Mutating a helical minibinder against a Rhodanobacteraceae response regulator

Target, a Rhodanobacteraceae response regulator (possibly one domain of it): MTIAGKETAAGSAKDRALVVDDCADLRKLFCLMLDELGFDAIEAANAHVALAILDTAGPFDLLLTDVTMPGSIDGSLLASMAMRRYPGMAIVVTTALPGESLEALPEEIALLPKPFYLTELASYIERARGRSSGAPPR

Starting binder, 84 residues: MSLLEKVKELAEKYAGDRDGFVLAYFAMVFVEAAERHKAHRKSKKIKRLARSLLKLIKRMGKDYGFDDDDFDEVFDLIFKAAKA

Modelled complex:
């Protein structure tokens, strides 16, 4: 009895992403963009749910979170907590507020203003991956 | 001005109106995907993305009920481009 074929299927899994935004339509848009970029995305409407997902369904390769969300934990705090707990995970934080100061946000975390193109999202993800992997800057 | 630039300006115009911003944002990403399909990458993935975005744009335009000439002009161009 041969079972060799089942191991090759496990090696083709997509990267995993967690999308955090309080707007359901934007979450759906971002999931579609991430699918094009090779990610299987899971959604969270707020940081509390996102933390639960990170703890129970991880590991994730990418966290994409909005800065401003209702609740006791905003996106910058979520990103800081996730970076400490999952240092190898790429983190991109998005904002709709041009010129917003995010002094509490660690400098390692890329900030991507809305609206952004698919190509811009791809670029920010690769830069975030470069930082998390320790790859030298180009 | 290109359609891509026009839809991005529309999204920026509606930055303070959540429904308008979301709709223009979907349109912006759709135009980007459609242009990549036509000019540089004629892949099934980009085509599928563009089609998924178009379905959502049509639903959202109907649901939000926008009566704005800028949106009408952009959507006319998007729908004509989708038939090509």
């Amino acid at each position: 009895m041969t079972i060799a074929g089942k191991e090759t299927a496990a090696g083709s899994a997509k990267d995993r992403a967690l999308v955090v935004d309080d707007c359901a339509d934007l979450r759906k848009l971002f999931c579609l963009m991430l699918d094009e970029l090779g990610f299987d995305a899971i959604e969270a409407a707020n940081a509390h749910v996102a933390l639960a997902i990170l703890d129970t369904a991880g590991p994730f390769d990418l966290l994409l979170t909005d800065v401003t969300m209702p609740g006791s934990i905003d996106g910058s705090l979520l990103a800081s907590m996730a970076m400490r707990r999952y240092p190898g995970m790429a983190i991109v934080v998005t904002t709709a507020l041009p010129g917003e100061s995010l002094e509490a946000l660690p400098e390692e975390i890329a900030l991507l203003p809305k609206p952004f193109y698919l190509t811009e999202l791809a670029s920010y993800i690769e830069r975030a991956r470069g930082r998390s992997s320790g790859a030298p800057p180009r | 001005m290109s359609l891509l630039e026009k839809v991005k300006e529309l999204a920026e115009k509606y930055a303070g109106d959540r429904d308008g911003f979301v709709l223009a944002y979907f349109a912006m990403v759709f135009v980007e995907a459609a242009e990549r399909h036509k000019a540089h990458r004629k892949s099934k993935k980009i085509k599928r993305l563009a089609r998924s975005l178009l379905k959502l744009i049509k639903r959202m335009g109907k649901d939000y009920g926008f009566d704005d000439d800028d949106f009408d002009e952009v959507f006319d161009l998007i729908f004509k481009a989708a038939k090509a």

The target's site combines hydrophobic helix residues (Leu26, Leu29, Phe30, Leu32, Met33) with a loop running from Lys114 to Tyr117. Asp25, Lys28 and Glu36 supply charges. The binder lays its second helix across this surface, flanked by its first and third.

All structures and binding effects here are computed, not measured. Each variant is compared with the baseline, the best design so far.

What happens with E12I and E32M in the binder's first and second helices?

Prediction: The variant ranks far worse, with no reliable pose. Binder Glu12 lay against target Pro115, while Glu32 hydrogen-bonded to target Thr119 and the Leu118 backbone. Methionine cannot replace those bonds well, a plausible cause, though either mutation could contribute.

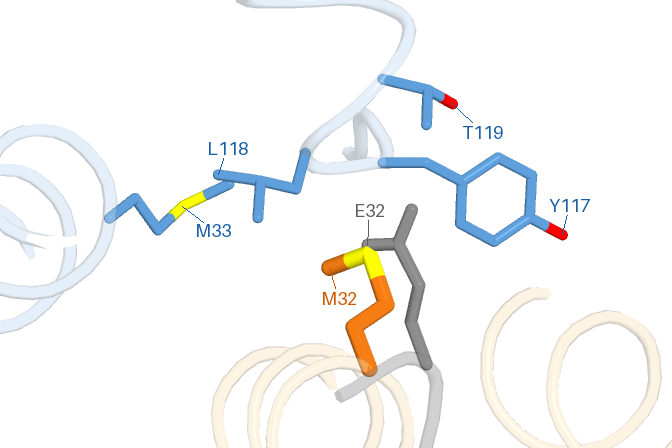
E32M near target Tyr117, Leu118 and Thr119, with the old side chain gray, the new one orange and target residues blue. Throughout, dashed lines are the polar contacts of just the one model drawn; the text follows the consensus of the predictions, so the two can differ.

How do K8V, F26K and E32H fare together?

Prediction: They are strongly disfavored by the calculation, and the binder's placement is uncertain. Its Lys8 rested on target Pro115 and Tyr117, and its Phe26 on target Asp25 and Leu29. Both change along with the hydrogen-bonding Glu32, so blame cannot be assigned.

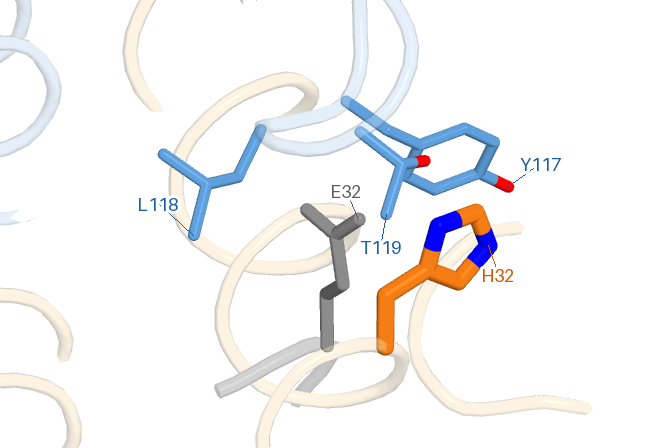
E32H, overlaid on the earlier pose, near target Tyr117, Leu118 and Thr119.

What about M28Q alone, in the second helix?

Prediction: Predicted affinity decreases sharply, and no dependable pose emerges. Binder Met28 nestles against target Pro115, Phe116 and Tyr117. Glutamine is similar in length, but its polar amide probably suits these rings poorly.

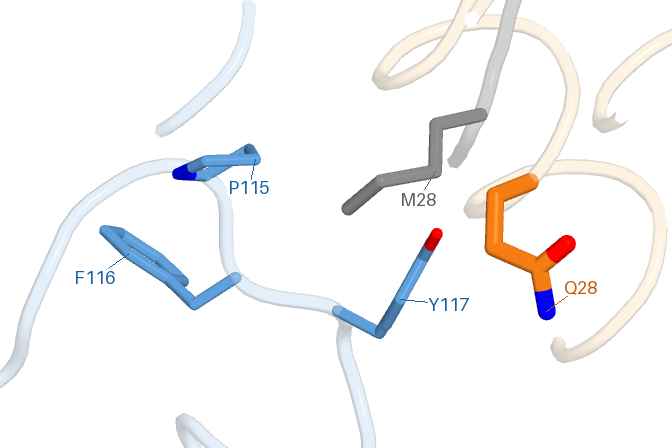
M28Q beside target Pro115, Phe116 and Tyr117.

What does L49E do in the third helix?

Prediction: It is predicted to be very damaging, leaving the pose unresolved. Binder Leu49 touches target Leu32 and Glu36. Glutamate would likely give up hydrophobic packing while putting one negative charge beside another.

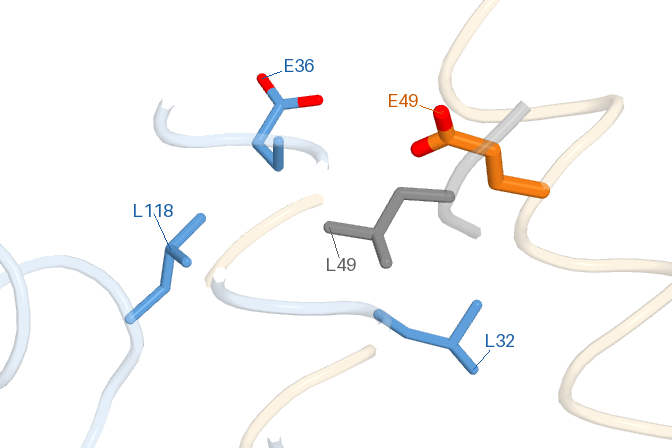
L49E, overlaid on the earlier pose, near target Leu32, Glu36 and Leu118.

How does M28W compare?

Prediction: It ranks far worse, again without a trustworthy pose. Tryptophan is hydrophobic but may be too bulky and rigid for the space against target residues 115 to 117. With the glutamine result, this suggests that both shape and polarity matter.

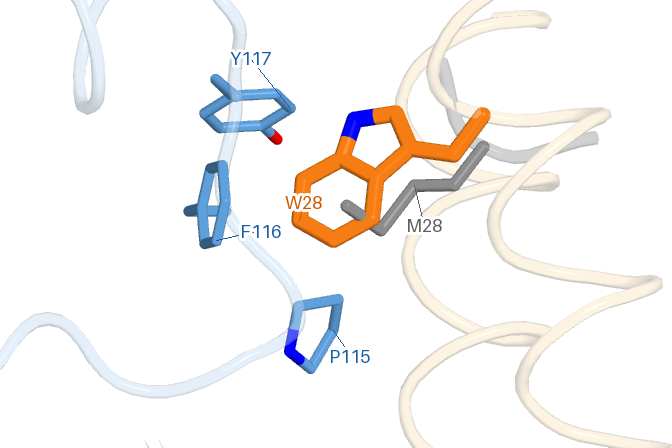
M28W beside target Pro115, Phe116 and Tyr117.

What follows from I46G in the third helix?

Prediction: Predicted affinity increases, and this becomes the baseline. Binder Ile46 leaned on target Glu36, whereas Gly46 makes a backbone hydrogen bond to it. Binder Arg36 also gains a salt bridge to that glutamate, so removing bulk may let polar partners approach.

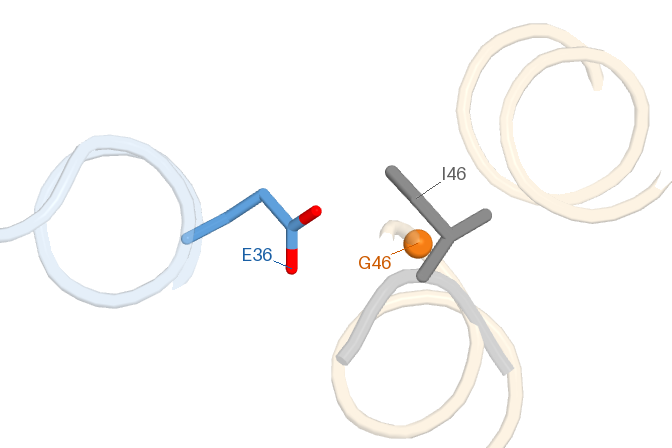
I46G beside target Glu36.

What is the effect of A15R, in a loop, with Y25W in the second helix?

Prediction: The pair is favored by the calculation and carried forward. Binder Ala15 had no lasting contact, but Arg15 reaches the backbone of target Ala96 and Lys114 with hydrogen bonds. Binder Trp25 keeps tyrosine's neighbors, including target Leu26, Leu29 and Phe30, and its bond to the Phe116 backbone. The arginine offers the more visible explanation, though neither mutation is tested alone.

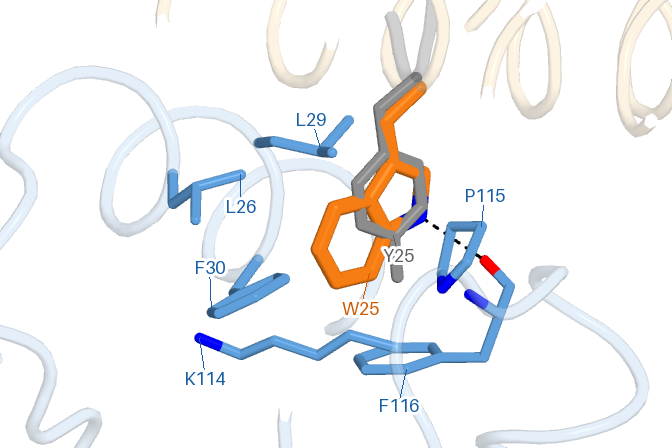
Y25W among target Leu26, Leu29, Phe30, Lys114, Pro115 and Phe116.

How do K8R, L49F and L56E perform?

Prediction: The variant ranks better, and all three join the baseline. Binder Arg8 keeps lysine's contact with target Tyr117, adding a hydrogen bond to the Pro115 backbone and a salt bridge to Glu120. Binder Phe49 extends leucine's reach to target Met33 and Leu118. Binder Leu56 only grazed target Leu32, while Glu56 meets the oppositely charged Lys28. Any of these could help.

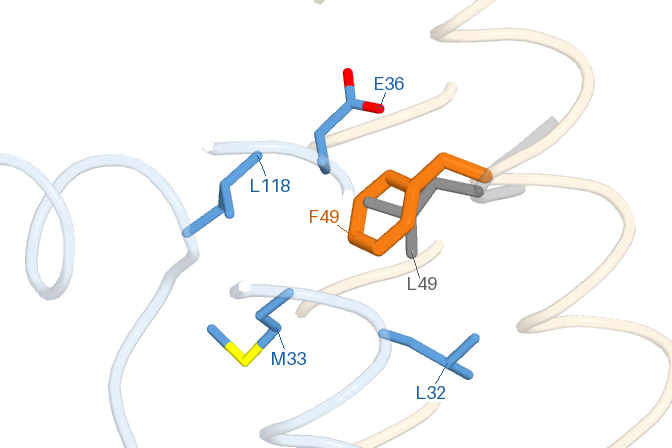
L49F among target Leu32, Met33, Glu36 and Leu118.

What comes of R8I, E12D and K45Y?

Prediction: Predicted affinity decreases. Binder Ile8 loses arginine's polar links and only brushes target Tyr117, and Asp12 gives up an already faint contact. Binder Tyr45 touches target Glu36 and Leu118 but lacks lysine's bond to the Glu36 backbone. The new packing apparently does not offset these losses.

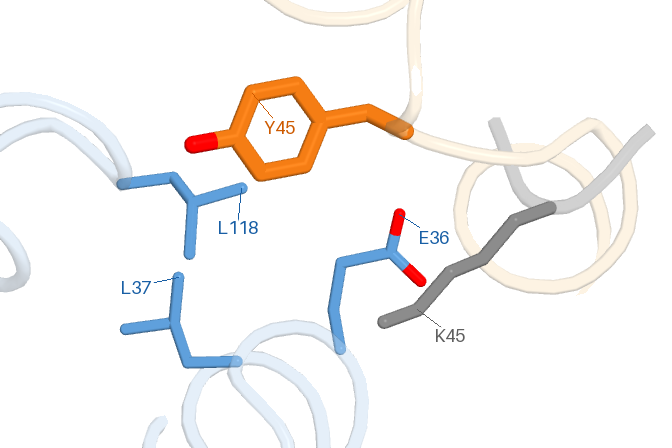
K45Y near target Glu36, Leu37 and Leu118, with the old binder overlaid on the new pose.

Where do R15Y, R36K and K45L leave the design?

Prediction: It ranks worse. Binder Tyr15 still bonds to the target's Lys114 backbone and touches Pro115, but loses Ala96. Binder Lys36 drops arginine's contact with target Thr119, and Leu45 scarcely reaches target Glu36. Weaker polar attachment at several points may explain the decline.

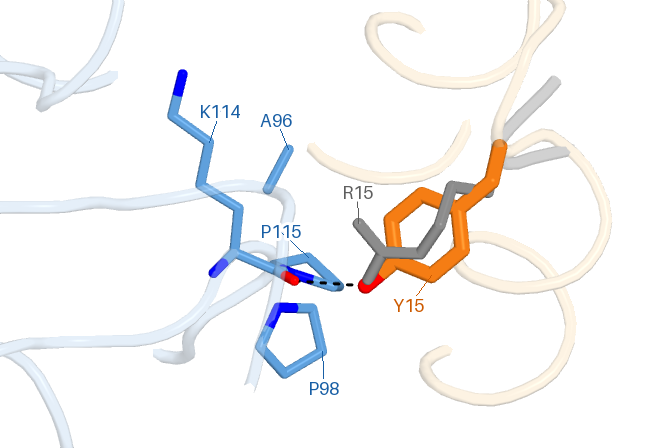
R15Y near target Ala96, Pro98, Lys114 and Pro115.

What happens when W25Y accompanies K45R and M60R?

Prediction: The combination is disfavored by the calculation. Binder Tyr25 retains tryptophan's contacts, while Arg45 and Arg60 add salt bridges to target Glu36 and Asp25, respectively. However, binder Phe26, Arg59 and Tyr64 all lose hold of that aspartate. A new salt bridge may simply displace existing partners.

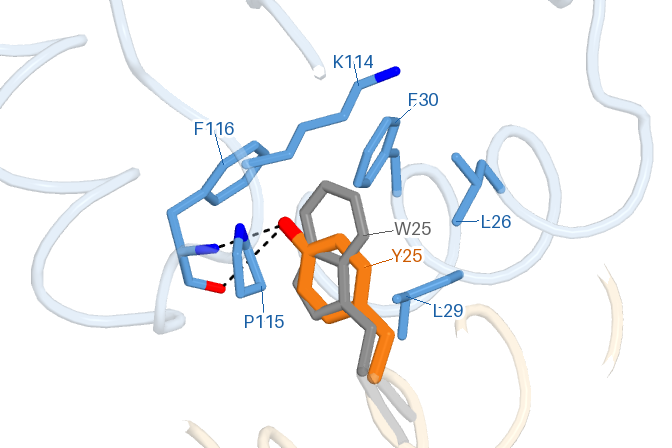
W25Y among target Leu26, Leu29, Phe30, Lys114, Pro115 and Phe116.

How do E12Q, R15M and E32D fare?

Prediction: Together they are predicted to be damaging. Binder Gln12 makes no regular contact, and Met15 forfeits arginine's backbone bonds. Binder Asp32 keeps its charge but loses the bonds to target Leu118 and Thr119, probably because it is too short. Binder Arg8 loses its polar links too.

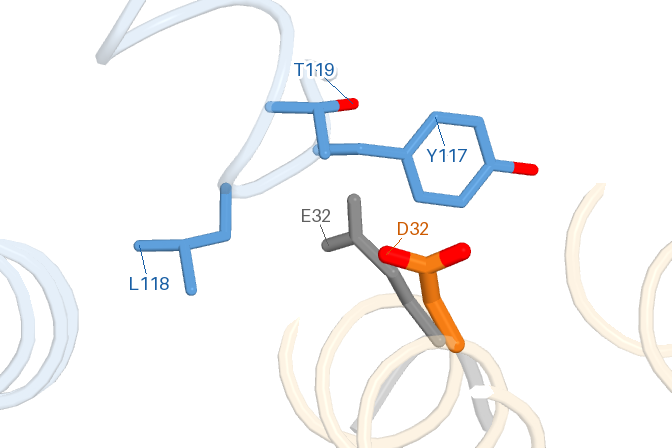
E32D near target Tyr117, Leu118 and Thr119.

What do K6E, W25F and H40G change?

Prediction: They are predicted to be tolerated, ranking about level, and the baseline stays. Binder positions 6 and 40 are clear of the target before and after. Binder Phe25 keeps tryptophan's packing without the bond to the target's Phe116 backbone, suggesting that the ring matters more than the bond.

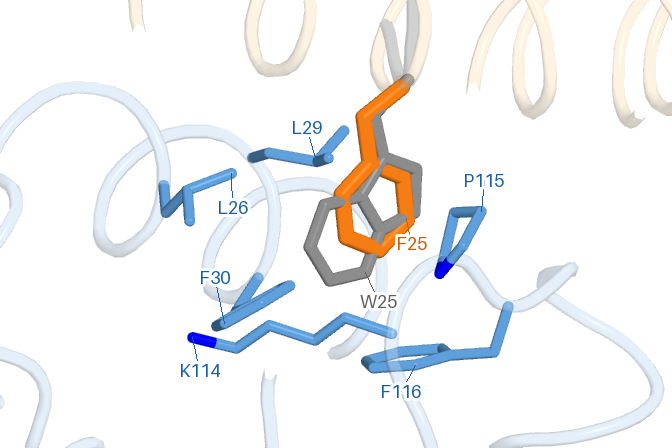
W25F among target Leu26, Leu29, Phe30, Lys114, Pro115 and Phe116.

What about S2T near the N-terminus, with G20M and V22A in the second helix?

Prediction: The set is predicted to be advantageous and becomes the baseline. Binder positions 2 and 20 remain off the interface, and Ala22 touches target Leu26 more lightly than valine did. Binder Phe26 picks up target Lys28, but the contacts do not clearly explain the gain. Methionine and alanine may help by stabilizing the helix.

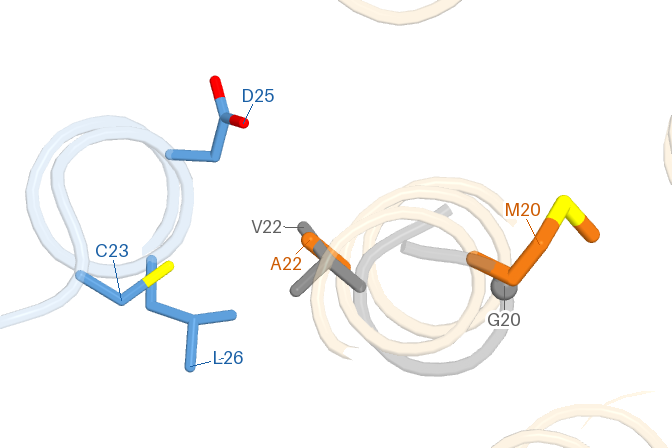
V22A and G20M, shown with target Cys23, Asp25 and Leu26.

What does R8F do on its own?

Prediction: The ranking is essentially unchanged, so arginine stays. Binder Phe8 trades the hydrogen bond and salt bridge for packing against target Pro115 and Tyr117. Ring contact seems able to substitute for polar bonds here.

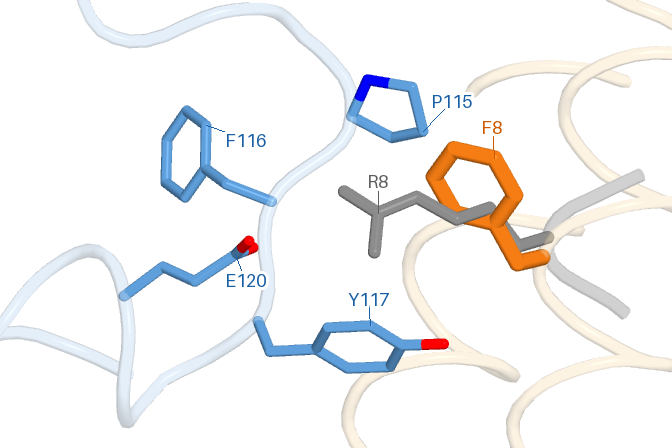
R8F near target Pro115, Phe116, Tyr117 and Glu120.

And the reversion F49L?

Prediction: Predicted affinity holds roughly steady, and phenylalanine is retained. Binder Leu49 keeps target Leu32 and Glu36 but loses Met33 and Leu118. Those extra contacts appear dispensable, so L49F may have contributed little to the earlier joint gain.

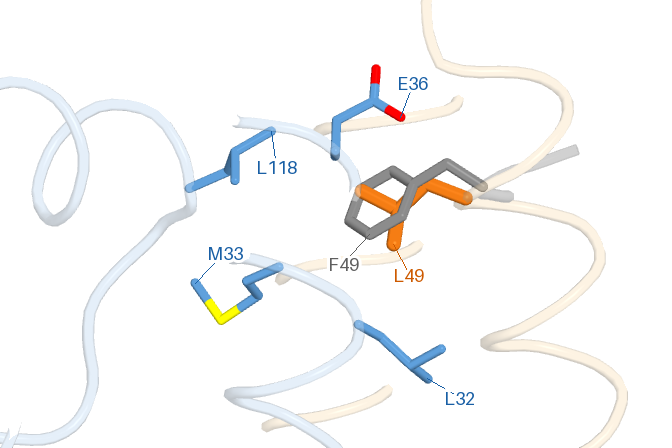
F49L among target Leu32, Met33, Glu36 and Leu118.

The best design carries S2T, K8R, A15R, G20M, V22A, Y25W, I46G, L49F and L56E. It ranks far better than the start, with a confidently predicted interface.

Final binder: MTLLEKVRELAEKYRGDRDMFALAWFAMVFVEAAERHKAHRKSKKGKRFARSLLKEIKRMGKDYGFDDDDFDEVFDLIFKAAKA

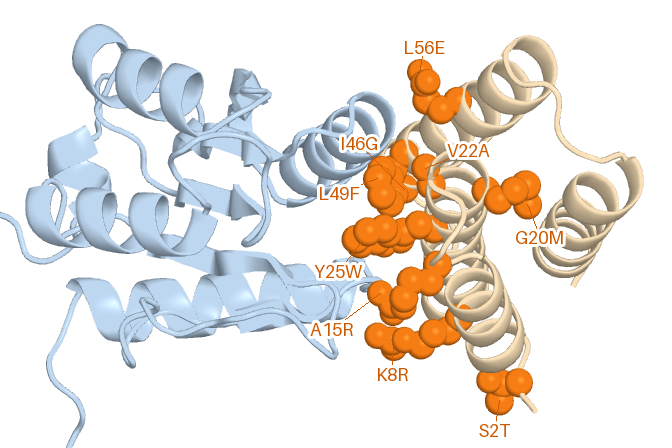
The final complex, with the target pale blue, the binder pale orange and side chains that differ from the start as orange spheres.

The predictions favor a hydrophobic center on the binder's second helix: an aromatic ring at position 25, Phe26 and Val29 over target Leu29, and Met28 against target residues 115 to 117. Binder position 49 suits leucine or phenylalanine against target Leu32, and position 8 suits arginine or phenylalanine beside target Tyr117.

Around that center, they favor polar side chains long enough to reach the target's backbone: binder Glu32 to Leu118 and Thr119, Arg15 to Lys114, and Lys45 to Glu36. Every variant replacing one of these ranks worse, although each includes other mutations. Binder Gly46 is favored over isoleucine, and Glu56 and Arg59 complement target Lys28 and Asp25.

The calculations argue most directly against glutamine or tryptophan at binder position 28 and glutamate at 49. They also caution against counting on an added salt bridge without checking which contacts it displaces.